User: The target is LsrG, an autoinducer 2-degrading protein from Planctomycetota: MPQPEFAIAVTFEIKPEFVEQFHARILQQATDSLTKEPGCCQFDVLLDEAVPTTFFLYETYVDAAAFDAHKQTEHFADYDRAVADWVIGKSVRRLKMVSRS
The starting binder is an antibody Fv: VH: DVQLQESGPSLVKPSQTLSLTCSVTGDSITDKFLSWIRKFPGNRLEYMGYVYGETLTYYNPSLKSRISITRDTSKNQYYLDLNSVTTEDTATYYCANTFRAYWGQGTLVTVSA VL: DIVLTQSPATLSVTPGNSVSLSCRASQSVSKNLHWYQQKSHESPRLLIKFASTLVSGIPSRFSGSGSGTDFTLSINSVETEDFGMYFCQQLKGAPSTFGGGTKLEIK

This is the structural model for those sequences.
């Protein structure tokens, strides 16, 4: 059973007028990564309960190379281009998987 | 098994407020984007706006603050208020959860003196 | 607002033949385009999301293609239940906007 060794935590701040579109597009991206990338293990999309313009992504990959491959996919390029004008801010944290329940 | 149904007046006089209700069954509205879309004579569709949660709304700028979309989670309903209507507001009004592809059957509202 | 131009306005077809419906955007919408069907006296039904993803439950004779400004909905071997109005919707800009529709009718 492969365990993921690498994780990504992403916070997006989205322009209010585009939140509905972003919500729909990021769910499609999650599906595309999980179905098209053998190295993508988990792709959770969360919406901040108090500030519903803030999205949090928790993504896990078999290793950092699998995440690098994720960024090279055509579906990632399409998604990135589609959402670029909707985003106020984005932060990404690269994380090692120390323990998994 | 999710159903949306519009209700409200079919005839409204100019300068009055058009008020519609969307009743939702088969799912909770609490964490959904709750939207209104209208179809004019001649088949032109217009996205009117949405409400999400307690505070997040978006309204089409073409409606110029005449529009308000609100909700009542205890009744599992949401509402459209369109102020100062004119004959140009005559349309079939749909409630929709647009990105889950659930639409109500639509209700024709005629604005006429 | 982003303008979507659908063509032709009306398309007459004999059942069993294939058709293509066009939607052209006034500026790039990437793949942020949906296709809907609306039959007489019915609400719209989502067919294709994000230019080319077939919605679950929609017959495989429907397909979508395109990116940027030029988009196509294809119906392979039209069936009698397919007659009605077809609309495209862009989700790139705010407000989201719809095309004027193509009426698919029996020849």
Where do they meet?

Model: Mainly along the target's helical stretch from Val19 to Gln28, flanked by Pro16 to Phe18, Leu47 and Pro52, and a second patch from Asp78 to Trp86. Binder residues carry H: or L: for the heavy or light chain, numbered sequentially along each; target residues have no prefix. All structures and binding changes here come from a computational model, not from measurement. Each step is compared with the parent, the best design so far.

User: Can you tell me whether H:leucine 56 to proline, H:phenylalanine 99 to leucine and L:phenylalanine 50 to arginine improve or worsen binding?

Model: They worsen predicted binding greatly. In the parent, H:Leu56 rests on Val19 and Pro52, H:Phe99 on Glu20 and Gln21, and L:Phe50 on Ala24, Arg25 and Gln28. The variant has no reliable pose, so the cause cannot be singled out.

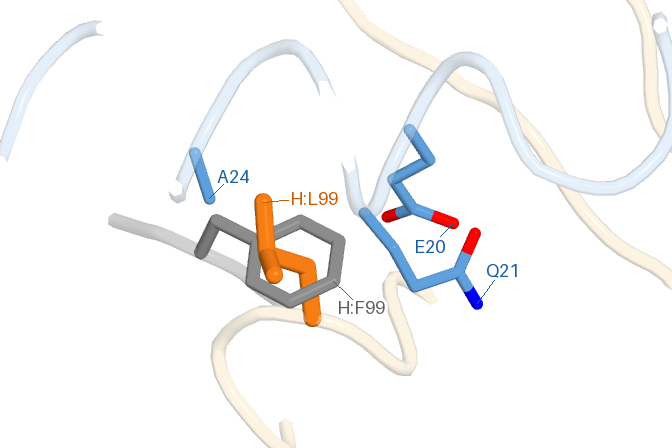
H:phenylalanine 99 to leucine near Glu20, Gln21 and Ala24, with the old side chain gray, the new one orange and target residues blue. Only one of the repeated predictions is pictured each time, with dashes for its possible hydrogen bonds; the text goes by what most predictions agree on, which may be fewer bonds.

User: Will H:phenylalanine 33 to glycine, H:phenylalanine 99 to tryptophan and L:alanine 94 to valine let the binder engage more strongly?

Model: No, far less strongly in the prediction, with no trustworthy pose. Glycine removes the ring covering Val19, Glu20 and His23, while the other mutations add bulk beside Glu20 and Gln21, and beside Glu17 and Phe18. Lost packing or crowding could be responsible.

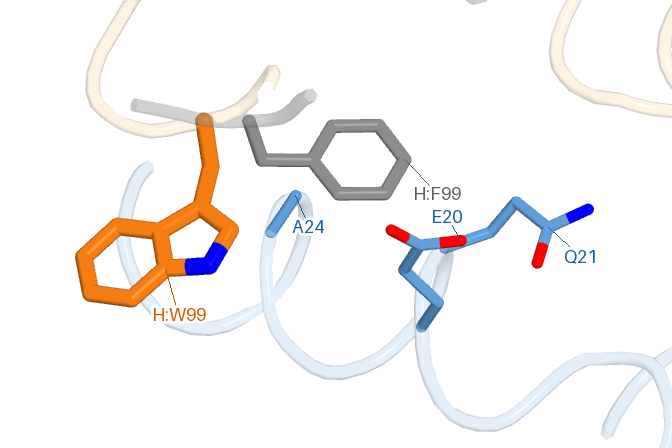
H:phenylalanine 99 to tryptophan, laid onto the parent's pose, near Glu20, Gln21 and Ala24.

User: Would H:tyrosine 58 to histidine tighten or loosen the grip?

Model: Neither, according to the model. Both rings lie against Glu17, suggesting that this contact does not specifically need tyrosine. The parent stays.

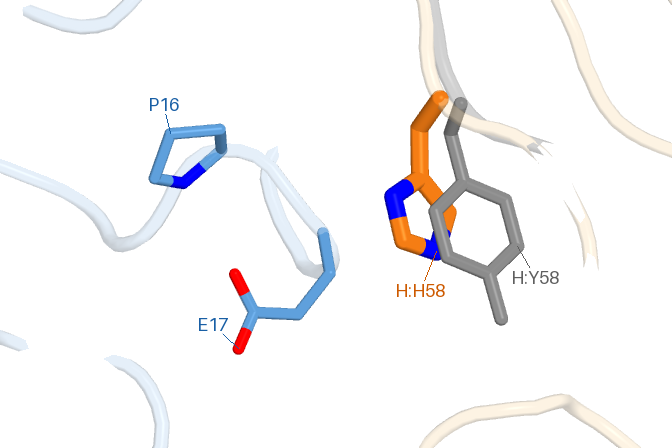
H:tyrosine 58 to histidine beside Pro16 and Glu17.

User: True or false: H:phenylalanine 33 to aspartate, H:leucine 56 to tryptophan and L:phenylalanine 50 to histidine strengthen binding.

Model: False; predicted binding gets much weaker, and the model cannot place the binder confidently. Aspartate would bring a negative charge near Glu20, tryptophan may crowd Val19 and Pro52, and histidine offers Ala24 a more polar ring. Any of these could matter.

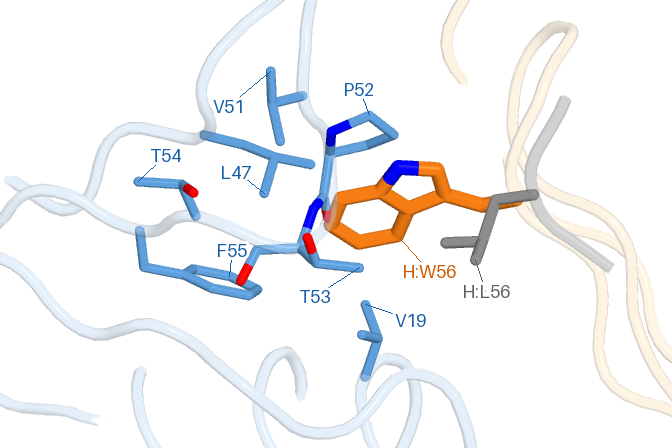
H:leucine 56 to tryptophan, laid onto the parent's pose, near Val19, Leu47, Pro52 and Phe55.

User: Do H:phenylalanine 33 to tyrosine, L:phenylalanine 50 to leucine and L:alanine 94 to leucine improve or worsen binding?

Model: They worsen it in the model. H:Tyr33 keeps the old packing and adds a hydrogen bond to His23, and L:Leu94 still meets Glu17 and Phe18. However, L:Leu50 loses steady contact with the target, and L:Lys31 loses its packing and salt bridge with Asp78. Those light-chain losses plausibly outweigh the new bond.

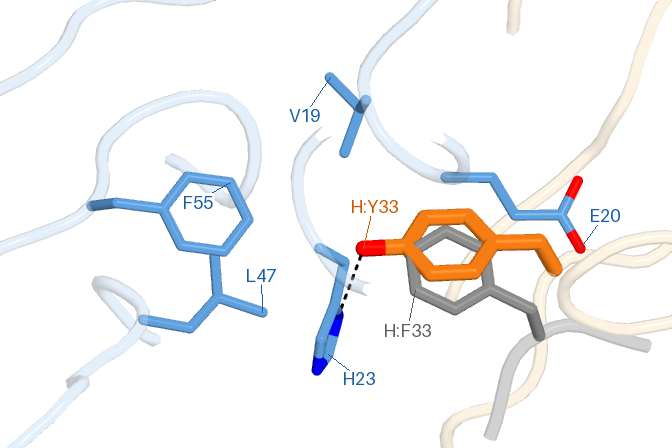
H:phenylalanine 33 to tyrosine among Val19, Glu20 and His23.

User: Will H:phenylalanine 33 to valine, alone, make the binder engage more strongly?

Model: No, the predicted engagement is far weaker, and no dependable pose remains. This single mutation shows that the position matters. Valine is hydrophobic too, but probably too short to span Val19, Glu20 and His23 as the ring does.

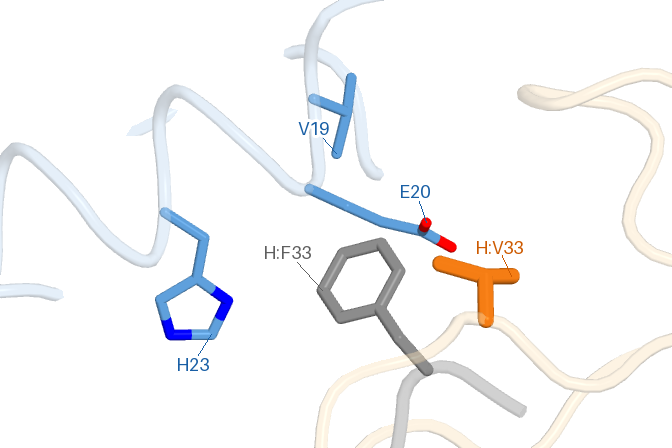
H:phenylalanine 33 to valine beside Val19, Glu20 and His23.

User: Would L:glycine 93 to tyrosine with L:alanine 94 to tyrosine tighten or loosen the grip?

Model: Loosen it sharply, the model predicts. The backbone hydrogen bond from L:Gly93 to Gln21 disappears, and L:Tyr93 only grazes Phe18 and Asp85. L:Tyr94 meets Glu17 and Phe18, as alanine already does. Two large rings may keep this loop from sitting close.

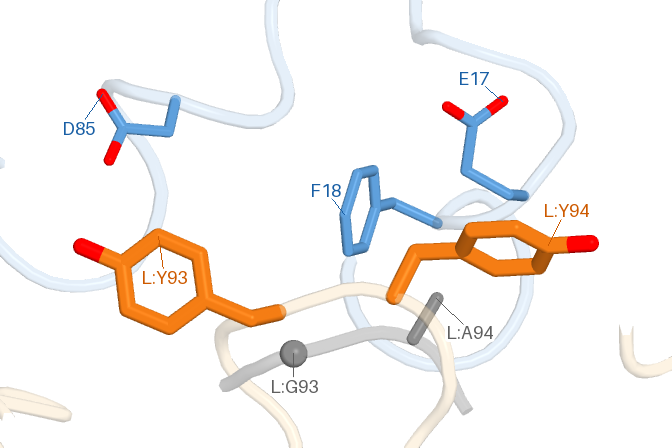
L:glycine 93 to tyrosine and L:alanine 94 to tyrosine near Glu17, Phe18 and Asp85.

User: True or false: H:phenylalanine 99 to valine, L:leucine 91 to tyrosine and L:glycine 93 to proline strengthen binding.

Model: False; computed binding falls steeply, leaving no credible pose. All three original residues contact Gln21, so its surroundings change at once. Proline also restricts the backbone where glycine makes a hydrogen bond, though its share of the loss is unknown.

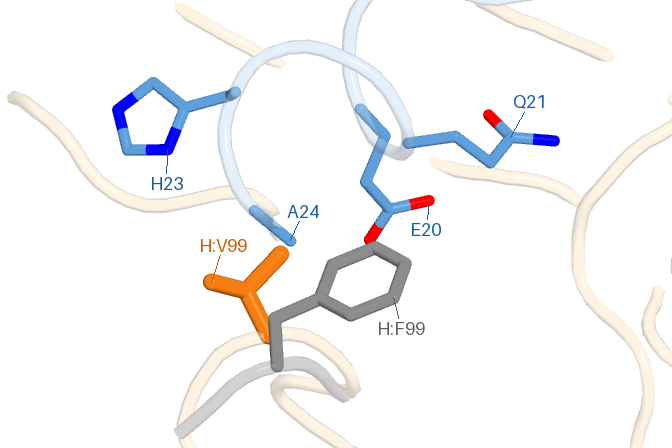
H:phenylalanine 99 to valine, laid onto the parent's pose, near Glu20, Gln21, His23 and Ala24.

User: Can you tell me whether H:phenylalanine 33 to leucine with H:tyrosine 50 to arginine improves or worsens binding?

Model: It worsens predicted binding greatly, and the pose becomes uncertain. The parent's H:Tyr50 hydrogen-bonds to the Pro16 backbone and, like H:Phe33, lies against Glu20. Arginine might seem a good partner for that glutamate, but the pair removes two rings that probably help seat the helix.

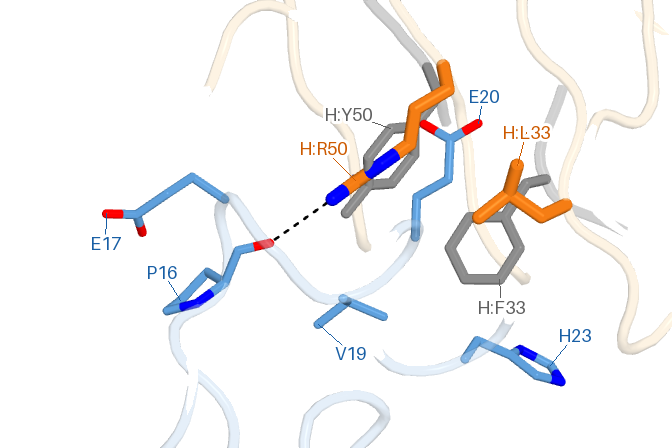
H:tyrosine 50 to arginine and H:phenylalanine 33 to leucine near Pro16, Val19, Glu20 and His23.

User: Will L:lysine 92 to glycine let the binder engage more strongly?

Model: Yes, more strongly in the prediction, and this becomes the parent. Lysine's salt bridge with Asp85 and hydrogen bonds to the Arg81 and Ala82 backbones go, leaving only the binder's backbone bond to Trp86. These contacts do not explain the gain. Perhaps glycine lets the loop settle more easily, or avoids the cost of immobilizing a long charged side chain.

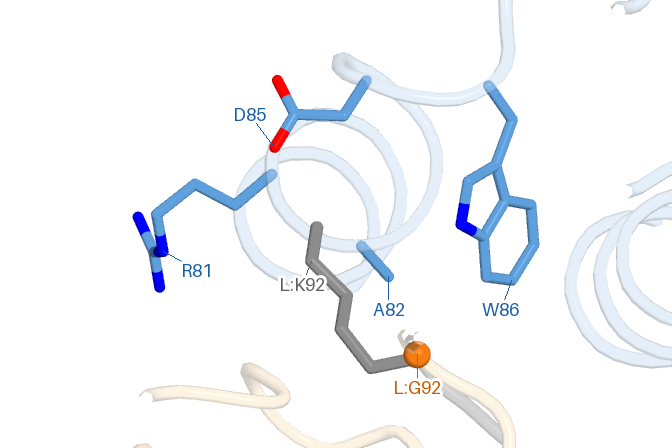
L:lysine 92 to glycine near Arg81, Ala82, Asp85 and Trp86.

User: Would H:tyrosine 52 to phenylalanine with L:asparagine 32 to glutamate tighten or loosen the grip?

Model: Tighten it, the model predicts, so both carry forward. H:Phe52 keeps the hydrophobic contact with Leu47 and Pro52. L:Glu32 trades a hydrogen bond to the Ala82 backbone for a salt bridge with Arg25, still resting on Ala82 and Trp86. L:Ser30 regains Ala82, and L:Gly93 regains its bond to Gln21. The charge pairing is a plausible contributor, but neither mutation is tested alone.

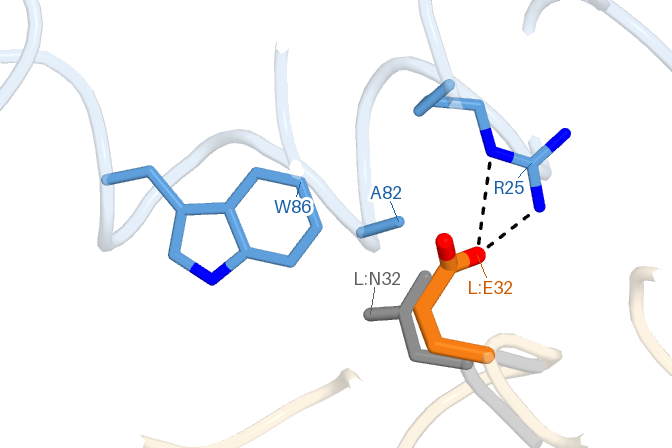
L:asparagine 32 to glutamate among Arg25, Ala82 and Trp86.

User: True or false: H:phenylalanine 33 to leucine with H:tyrosine 58 to phenylalanine strengthens binding.

Model: False; predicted binding gets much weaker. H:Leu33 keeps Glu20 but loses Val19 and His23, while H:Phe58 still meets Glu17. Neighbors pick up contacts, including H:Phe52 with Val19, without making up the loss. The leucine is the likelier cause, given how sensitive H:33 is to valine.

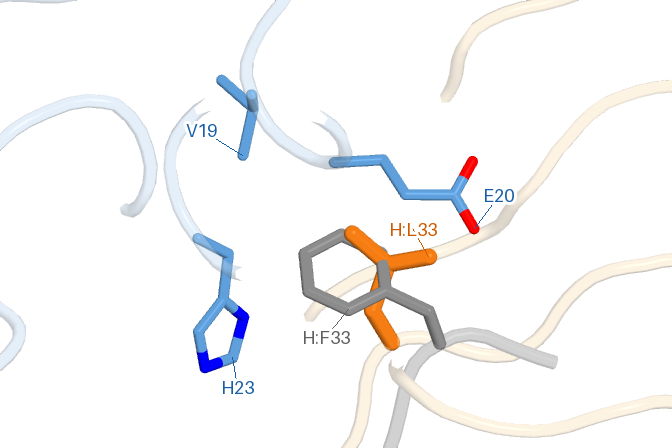
H:phenylalanine 33 to leucine beside Val19, Glu20 and His23.

User: Do H:phenylalanine 99 to leucine, H:arginine 100 to threonine and L:glutamate 32 to alanine improve or worsen binding?

Model: They worsen it greatly in the model. In this parent H:Phe99 lies on Ala24 and Leu27; leucine meets His23 and Ala24 instead. Two salt bridges vanish, H:Arg100 with Glu20 and L:Glu32 with Arg25, as does the L:Gly93 bond to Gln21. Losing both charge pairs is a likely explanation.

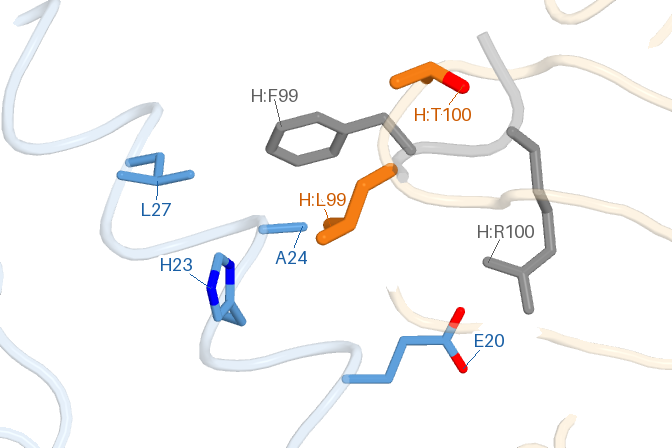
H:phenylalanine 99 to leucine and H:arginine 100 to threonine near Glu20, His23, Ala24 and Leu27.

User: Will H:phenylalanine 33 to histidine, L:glutamate 32 to tryptophan and L:alanine 94 to leucine make engagement stronger?

Model: No, it is predicted to be far weaker, with no settled pose. Tryptophan cannot keep the Arg25 salt bridge, histidine puts a more polar ring by Val19, and leucine adds bulk by Glu17 and Phe18. Their effects cannot be separated.

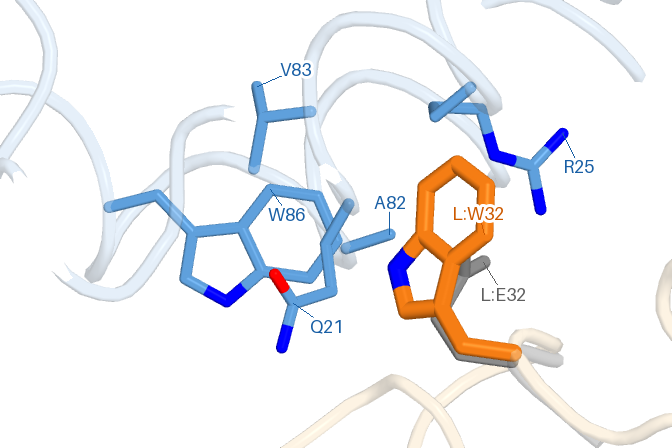
L:glutamate 32 to tryptophan, laid onto the parent's pose, near Gln21, Arg25, Ala82 and Trp86.

User: Would H:phenylalanine 99 to threonine, L:lysine 31 to tyrosine and L:glycine 92 to methionine tighten or loosen the grip?

Model: Loosen it, by the prediction. H:Thr99 gives up Ala24 and Leu27 and only brushes Glu20, which swaps its H:Arg100 salt bridge for a hydrogen bond with H:Thr98. L:Tyr31 touches Asp78 but cannot pair charges with it. L:Met92 adds packing on Ala82, apparently too little to offset these losses.

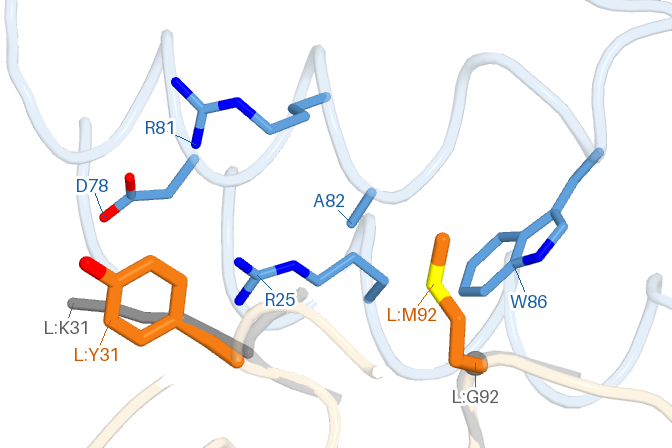
L:glycine 92 to methionine and L:lysine 31 to tyrosine near Arg25, Asp78, Ala82 and Trp86.

User: True or false: H:phenylalanine 99 to leucine, L:serine 30 to asparagine and L:serine 96 to lysine strengthen binding.

Model: True, predicted binding improves, and all three enter the parent. Where serine has no steady contact, L:Lys96 forms a salt bridge with Glu20 and rests against Gln21. Glu20 loses H:Arg100 but gains a hydrogen bond from H:Thr98. H:Leu99 covers Glu20, His23 and Ala24, and L:Asn30 reaches Arg81 as well as Ala82. The same leucine appears in two weaker variants, so its value may depend on its company, perhaps a positive partner for Glu20.

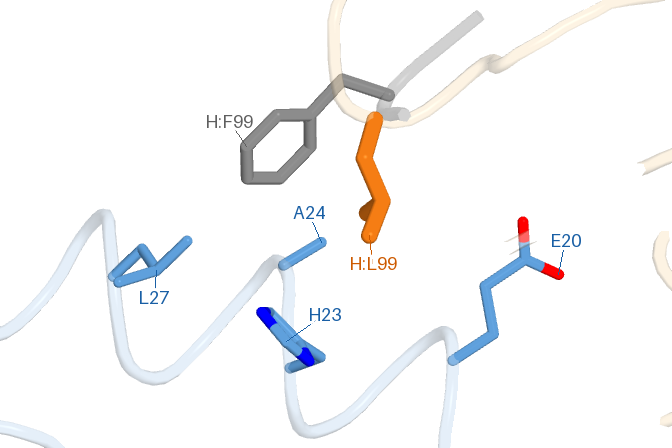
H:phenylalanine 99 to leucine near Glu20, His23, Ala24 and Leu27.

User: Can you tell me whether H:phenylalanine 33 to isoleucine with H:threonine 55 to serine improves or worsens binding?

Model: It worsens predicted binding. H:Ile33 holds Glu20 and His23 but misses Val19, and H:Ser55 loses threonine's faint touch on Pro52. H:Phe52 picks up Val19 and H:Ser35 bonds to Glu20, yet an aliphatic side chain again seems an incomplete substitute for the ring.

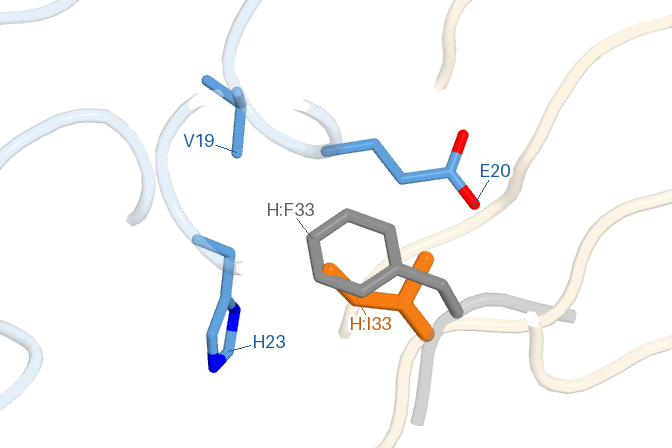
H:phenylalanine 33 to isoleucine beside Val19, Glu20 and His23.

User: Will L:phenylalanine 50 to valine with L:glycine 92 to threonine let the binder engage more strongly?

Model: No, far less strongly in the model. The ring spans Ala24, Arg25 and Gln28, whereas valine merely skims Arg25. L:Thr92 preserves the backbone bond to Trp86, and heavy-chain contacts around Glu20 rearrange. The missing ring is the clearest suspect, though threonine may also constrain its loop.

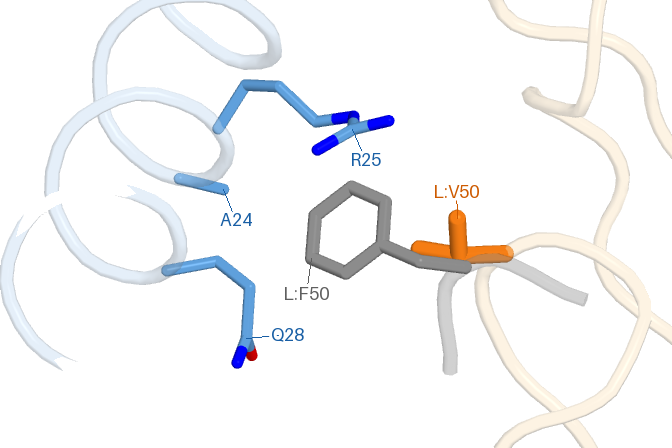
L:phenylalanine 50 to valine beside Ala24, Arg25 and Gln28.

User: Which design comes out best, and what does this target want?

Model: The best has a confidently modelled interface and is predicted to bind far better than the start: VH: DVQLQESGPSLVKPSQTLSLTCSVTGDSITDKFLSWIRKFPGNRLEYMGYVFGETLTYYNPSLKSRISITRDTSKNQYYLDLNSVTTEDTATYYCANTLRAYWGQGTLVTVSA VL: DIVLTQSPATLSVTPGNSVSLSCRASQSVNKELHWYQQKSHESPRLLIKFASTLVSGIPSRFSGSGSGTDFTLSINSVETEDFGMYFCQQLGGAPKTFGGGTKLEIK

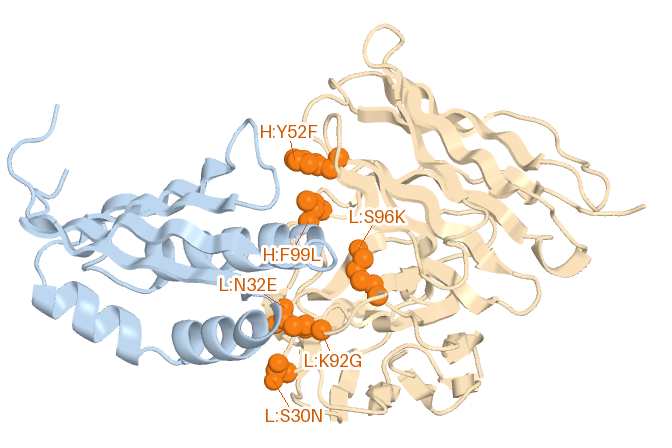
The final complex, with the target pale blue, the binder pale orange and side chains that differ from the start as orange spheres.

It carries H:Phe52, H:Leu99, L:Asn30, L:Glu32, L:Gly92 and L:Lys96. Only the glycine's benefit is isolated.

The predictions favor broad rings against the target's helix: H:Phe33 over Val19, Glu20 and His23, and L:Phe50 over Ala24, Arg25 and Gln28. Every variant replacing either fares worse, though usually with other mutations present. Hydrophobic H:Phe52 and H:Leu56 cover Leu47, Pro52 and Val19, while H:58 accepts tyrosine or histidine against Glu17.

They also favor complementary charges: L:Lys96 for Glu20, L:Glu32 for Arg25 and L:Lys31 for Asp78. Glu20 is a hub, hydrogen-bonded by H:Tyr47 and H:Thr98 and flanked by H:Tyr50 and H:Leu99. At L:92 to L:94, small residues appear best, with the backbone bonding to Trp86 and Gln21.

The predictions argue against shrinking the two helix-facing rings, adding bulk to that light-chain loop, or leaving Glu20 and Arg25 without partners. They also caution against judging by contacts alone, since L:92 does better without its salt bridge.